The binder covered a mixed surface on a DUF433 domain-containing protein from Cyanophyceae: a glycine-rich loop, helices bearing aromatic and aliphatic side chains, and a polar stretch near the C-terminus. The binder was a nanobody with three variable loops, CDR1 to CDR3, and numbering runs sequentially along each chain. All structures and binding effects described here were computed, and none is an experimental finding.

Target sequence: MNTQLANSLAEAVSALSLEDFQAFQAALLEHMVRKTPGVAGGHACVRNTRIAVWTLISLAQQGADDEGLVRNFPGLTPFDLLAVRVYYQAHQTEIDGLIASHHSEDAWDAV

Starting binder: QVQLVESGGGLVQAGGSLRLSCAASGFTSRILYLHWYRQAPGKEREWVAAIEWGNGDTHYADSVKGRFTISRDNAKNTVYLQMNSLKPEDTAVYYCNVEALRRPYGDEDYWGQGTQVTVSS

Here is the predicted structure of the unmutated complex.
Amino acid sequence: MNTQLANSLAEAVSALSLEDFQAFQAALLEHMVRKTPGVAGGHACVRNTRIAVWTLISLAQQGADDEGLVRNFPGLTPFDLLAVRVYYQAHQTEIDGLIASHHSEDAWDAV
Amino acid sequence: QVQLVESGGGLVQAGGSLRLSCAASGFTSRILYLHWYRQAPGKEREWVAAIEWGNGDTHYADSVKGRFTISRDNAKNTVYLQMNSLKPEDTAVYYCNVEALRRPYGDEDYWGQGTQVTVSS
């Protein structure tokens, strides 16, 4: 862990004007949600993980809380969940469509 | 016990075809995606194709588009990879991989043992 780098970045970000802070937030969120061919059907995922935004939103709608999600998806952080919710607010049609196209109530046994 | 069993690999001449199968059994988790990956000697494993379990949508790597087709048996939890117009560069061990979700949360990742495909020039 590079604590000096982390503190330097936080100091820089906290000193931004309102306009520049908003631009930083938009840029950061573009890095936190990515669509990668071959990963989760090419759908929006958290950073470089295989954890799809639609999956997390679907689980939250079924009652999963943030603490449970972070505990049970290795590599997921509370900050990732913030980015997921912001993405969803901006892309509801995309994410709702994916959720509706996948049936979450069916049995999981492959045979 | 979760099992993924690939079959259908073999030796074929360039321009030929093979059909790989991946039989999935024993899942207590919701299957989200089934992928085919391949790994040639001395190379990194690469993604080839995927099918979304819930809606049947299919996706392909650029290197195989138009030549390979992934499909699922309606009556069975078996997925196929039809490989046409095979080239020597398709030579690899092919793996099926299942990404599954345990409700209400948690992801699970399962791999088969692989099946060898060899395409002679």

Each mutant was compared with the parent sequence, meaning the best design up to that point.

## Mutant 1: positions 33 and 55

The predicted effect of Y to W at position 33 (CDR1) with N to H at position 55 (CDR2) was weaker binding. Y33 had lain against the target's A40 and G41, hydrogen bonding to the A40 backbone and to W54. N55 had packed against and hydrogen bonded to the target's S101. The mutant could not be placed reliably, and neither replacement could be blamed alone.

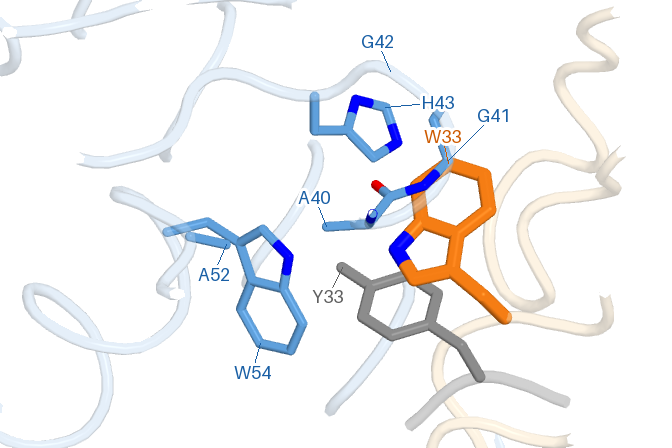
Y to W at position 33 near the target's A40, G41 and W54, with the old side chain gray, the new one orange and target residues blue. Here and below, any dashes link polar atoms that lie close in one sampled model; the text follows the consensus of the predictions, so the two can differ.

## Mutant 2: positions 54 and 103

G to Y at position 54 (CDR2) with R to N at position 103 (CDR3) greatly weakened the predicted interaction. G54 had only grazed the target's S101 and H102, and R103 its Q62 and W108. Such faint contacts did not explain the loss, and no dependable pose emerged.

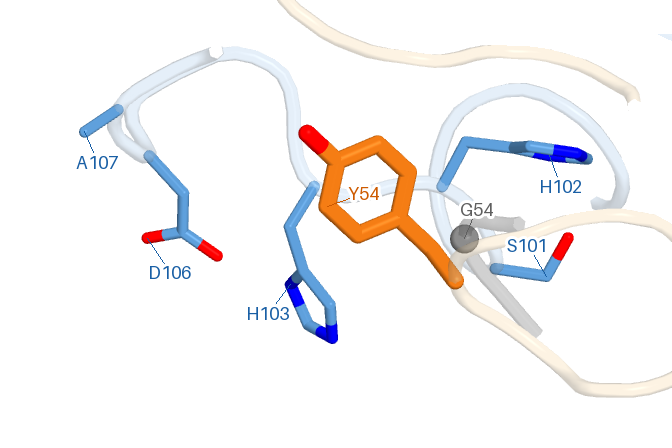
G to Y at position 54, overlaid on the parent's pose near the target's S101 and H102.

## Mutant 3: position 104

The binder was altered by P to K at position 104 (CDR3), and its modelled grip loosened. P104 had merely brushed the target's L59, and the mutant's placement was uncertain. Proline restricts the backbone, so it may have helped shape the loop.

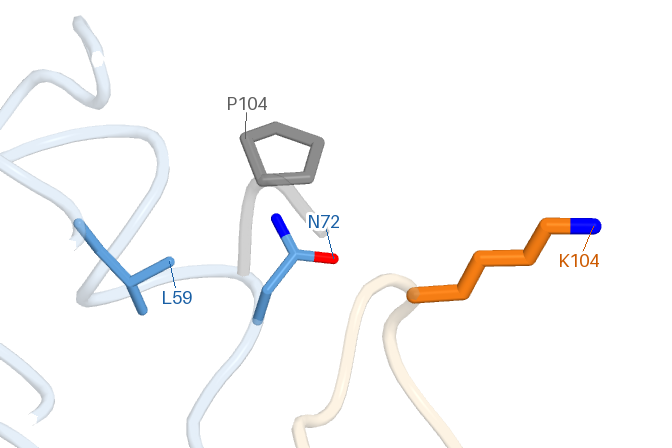
P to K at position 104, overlaid on the parent's pose near the target's L59 and N72.

## Mutant 4: positions 54 and 99

G to Y at position 54 with E to G at position 99 (CDR3) seemed to diminish predicted affinity. E99 had packed against the target's R50 and formed a salt bridge with it, which glycine cannot do. That was a plausible cost, but the tyrosine came with it and the pose was unreliable.

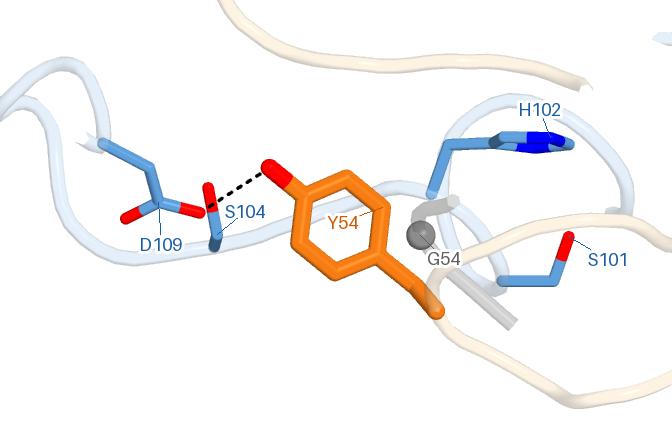
G to Y at position 54 near the target's S101, H102 and D109.

## Mutant 5: position 54

When G to N at position 54 was made alone, binding was expected to be poorer. Glycine had scarcely reached the target's S101 and H102, and asparagine gave no trustworthy pose, so the contacts left the cause open.

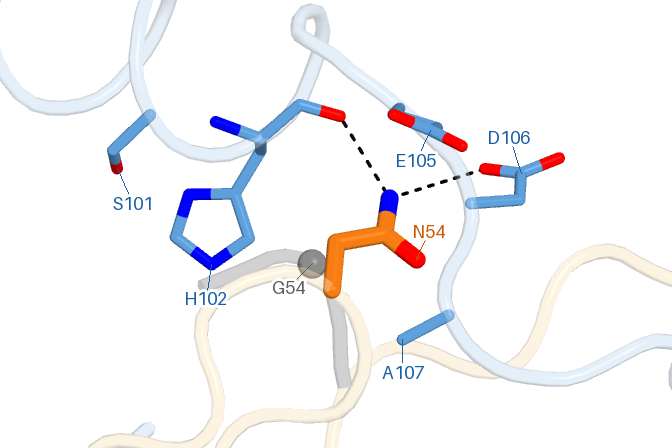
G to N at position 54 near the target's S101 and H102.

## Mutant 6: positions 54 and 107

The predicted effect of G to R at position 54 with D to I at position 107 (CDR3) was stronger binding. Reaching far beyond glycine, R54 packed against the target's H102, hydrogen bonded to its S104 backbone and formed a salt bridge with its D109. I107 touched the target's F73 as aspartate had, but offered the ring a nonpolar partner. Either replacement could have helped.

The pose also shifted. The binder's R102 gained a hydrogen bond to the target's N72 backbone, while R30 lost its packing with the target's E105, and L101 with T55 and F73. This mutant became the parent sequence.

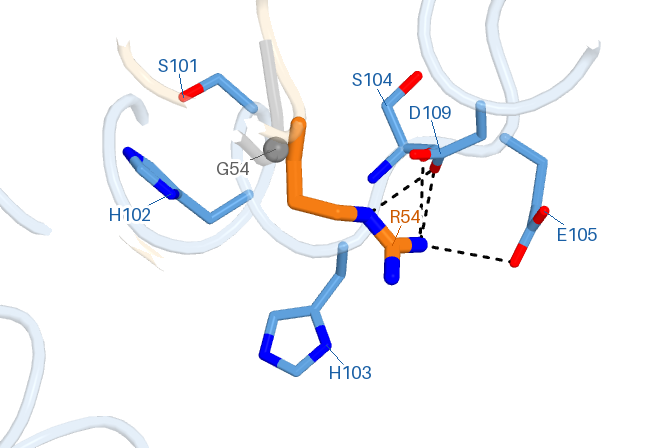
G to R at position 54 near the target's H102, S104 and D109.

## Mutant 7: position 102

R to G at position 102 (CDR3) strengthened the predicted interaction. The hydrogen bond to the target's N72 backbone disappeared and glycine made no lasting contact, but neighboring L101 gained packing against the target's L59. A more flexible loop may have settled better, outweighing the lost bond. G102 was carried forward.

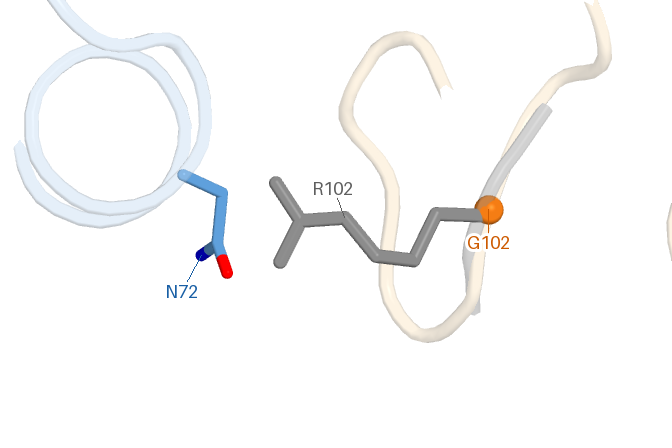
R to G at position 102 near the target's N72.

## Mutant 8: position 107

The binder was altered by I to L at position 107, and its modelled grip tightened. Isoleucine had touched only the target's F73, whereas leucine also reached R50 and I51. Leucine branches farther from the backbone, which probably fitted this patch better at the same side-chain size. L107 joined the parent sequence.

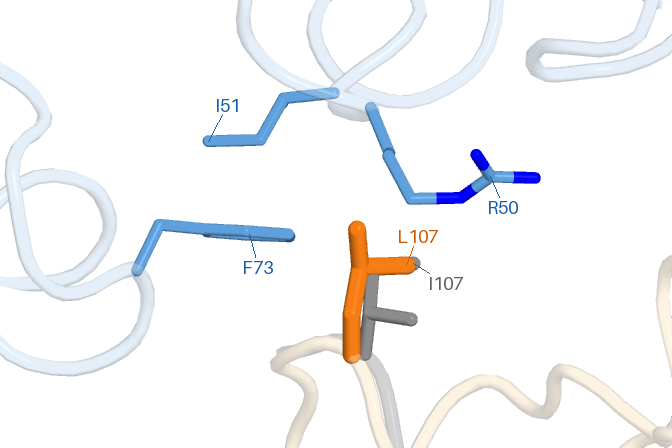
I to L at position 107 near the target's R50, I51 and F73.

## Mutant 9: positions 33 and 53

Y to M at position 33 with W to T at position 53 (CDR2) seemed to diminish predicted affinity sharply. Methionine lacked the ring and hydroxyl that Y33 had presented to the target's A40, G41 and W54. Threonine removed the large ring that had rested on the target's W108. With no reliable pose, the two costs could not be separated.

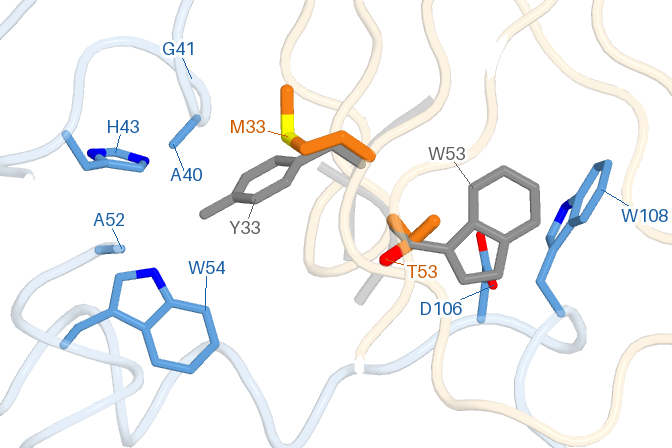
Y to M at position 33 and W to T at position 53 near the target's A40, W54 and W108.

## Mutant 10: position 33

When Y to W at position 33 was made alone, binding was expected to be much poorer. No convincing pose was found, so an aromatic ring was apparently not enough. Tryptophan is bulkier and lacks the hydroxyl, and it probably could not reproduce tyrosine's fit between the target's A40 and W54.

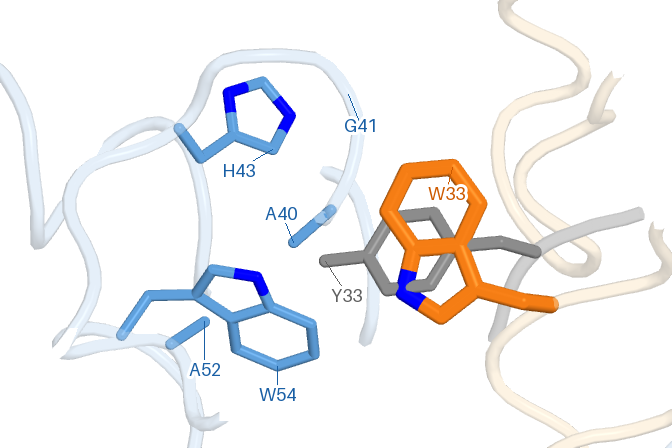
Y to W at position 33 near the target's A40, G41 and W54.

## Mutant 11: position 105

The predicted effect of Y to S at position 105 (CDR3) was binding of about the same strength. Tyrosine had spread across the target's L59, A64, G68, L69, N72 and F73. Serine kept L59, touched W108, and hydrogen bonded to the target's N72 and the backbone of its D109, partly through its own backbone. These bonds may have offset the lost packing. The parent sequence kept Y105.

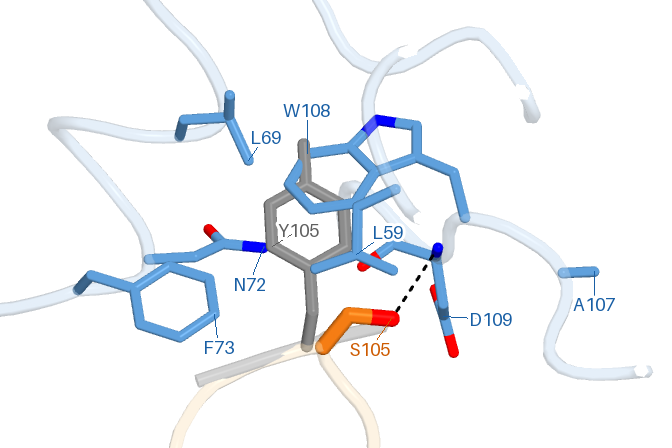
Y to S at position 105 near the target's L59, N72, W108 and D109.

## Mutant 12: positions 53 and 99

W to D at position 53 with E to M at position 99 weakened the predicted interaction. D53 still touched the target's W108 and hydrogen bonded to its backbone, but brought a negative charge close to the target's D109. M99 packed against the target's R50 without the salt bridge, and the binder's H35 lost its hydrogen bond to that arginine.

In exchange, the binder's own D109 paired with R50, and its A24 and L34 touched W108. Either the charge repulsion or the lost E99 bridge could have outweighed these gains.

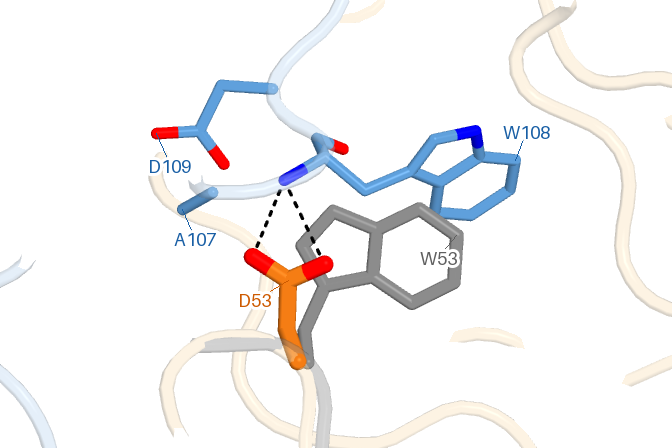
W to D at position 53 near the target's W108 and D109.

## Mutant 13: position 33

The binder was altered by Y to A at position 33, and its modelled grip loosened greatly. Alanine kept none of tyrosine's contacts, and H35 again lost its bond to the target's R50. New contacts from the binder's L101 to the target's T55, and from its D109 to R50, did not compensate. Since both smaller and larger side chains had fared badly, the site appeared to need tyrosine's particular shape and hydrogen bonding.

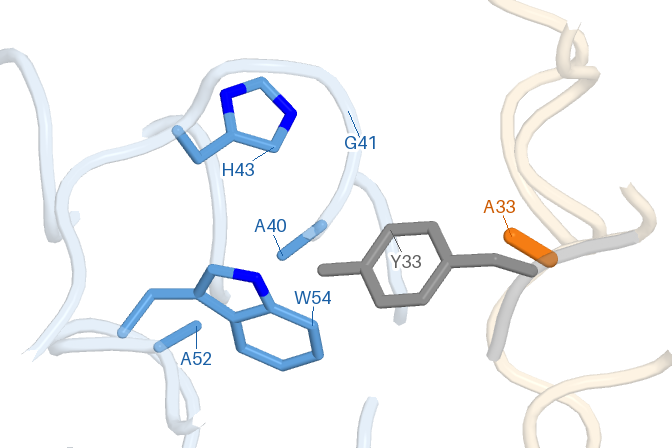
Y to A at position 33 near the target's A40, G41 and W54.

## Mutant 14: positions 59 and 105

H to L at position 59 (CDR2) with Y to I at position 105 seemed to diminish predicted affinity severely. H59 had packed against the target's G41 and hydrogen bonded to its backbone, a bond that leucine's side chain cannot make. Isoleucine offered neither tyrosine's broad ring nor serine's hydroxyl. The pose was uncertain, and either change could have been responsible.

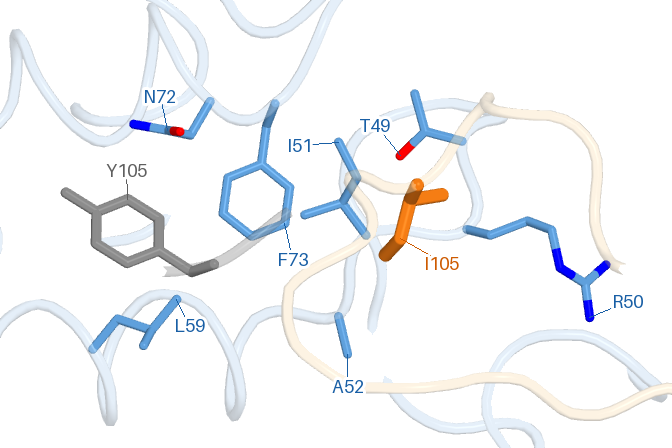
Y to I at position 105, overlaid on the parent's pose near the target's L59, N72 and F73.

## Mutant 15: position 54

When R to H at position 54 was made, binding was expected to be comparable. Histidine kept the packing against the target's H102 but lost the bonds to its S104 and D109, suggesting that those bonds were dispensable. The parent sequence retained R54.

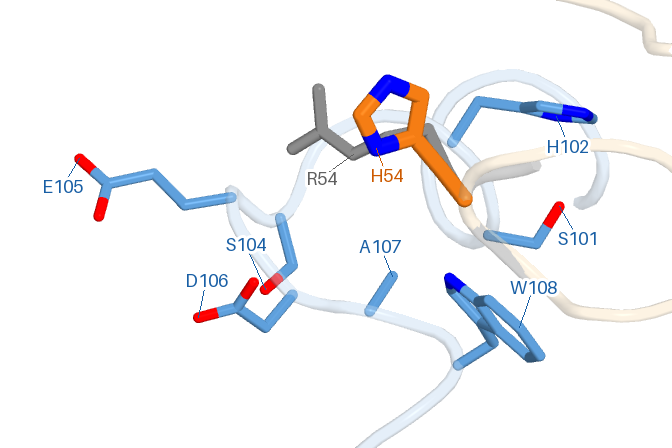
R to H at position 54 near the target's H102 and S104.

## Mutant 16: positions 53 and 107

The predicted effect of W to F at position 53 with L to A at position 107 was much weaker binding. F53 still rested on the target's W108, while A107 kept F73 but no longer reached R50 or I51. The binder's Y105 also lost F73. Its L101 gained T55 and F73, and its G26 formed a backbone hydrogen bond with the target's V111, without making up the difference. The contacts pointed toward position 107, although the smaller ring at 53 could also have contributed.

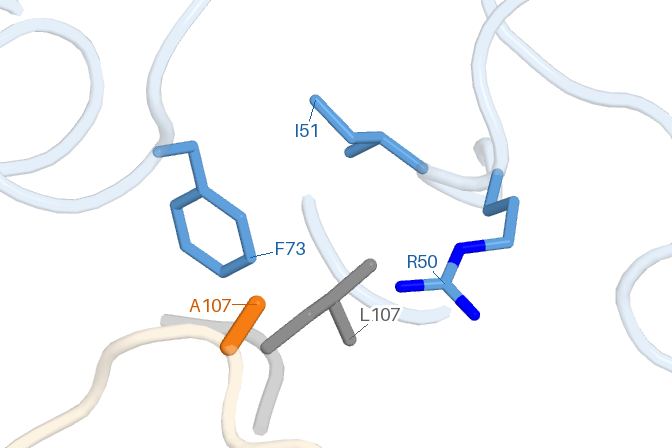
L to A at position 107 near the target's R50, I51 and F73.

## The resulting design

The best design overall was mutant 8, carrying G to R at position 54, R to G at position 102 and D to L at position 107. It was predicted to bind far better than the starting binder, with a confidently modelled interface.

Final binder: QVQLVESGGGLVQAGGSLRLSCAASGFTSRILYLHWYRQAPGKEREWVAAIEWRNGDTHYADSVKGRFTISRDNAKNTVYLQMNSLKPEDTAVYYCNVEALGRPYGLEDYWGQGTQVTVSS

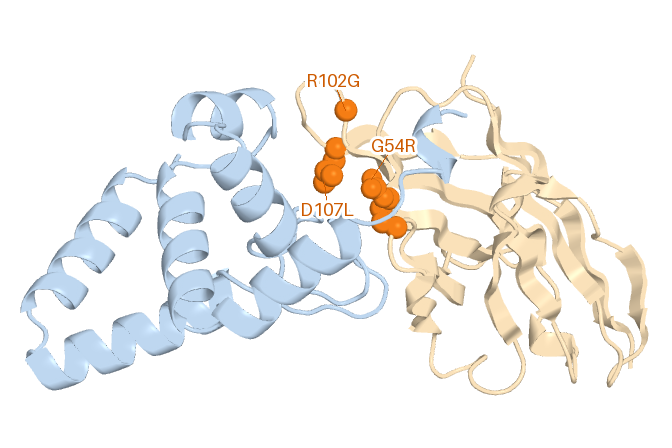
The whole final complex, with the target pale blue, the binder pale orange and side chains that differ from the start as orange spheres.

## What the target wanted

The predictions most clearly favored tyrosine at binder position 33, against the target's A40, G41 and W54, and leucine at 107, against its R50, I51 and F73. They accepted arginine or histidine at 54, both packing against the target's H102, and tyrosine or serine at 105. Within CDR3, they preferred glycine to arginine at 102 and proline to lysine at 104.

Evidence from paired replacements was less direct, but favored keeping E99 opposite the target's R50, W53 against its W108, N55 beside its S101 and H59 beside its G41. The choices to avoid were tryptophan or alanine at 33 and asparagine at 54, and, more tentatively, tyrosine at 54, a very small side chain at 107 and an acidic one at 53 near the target's D109.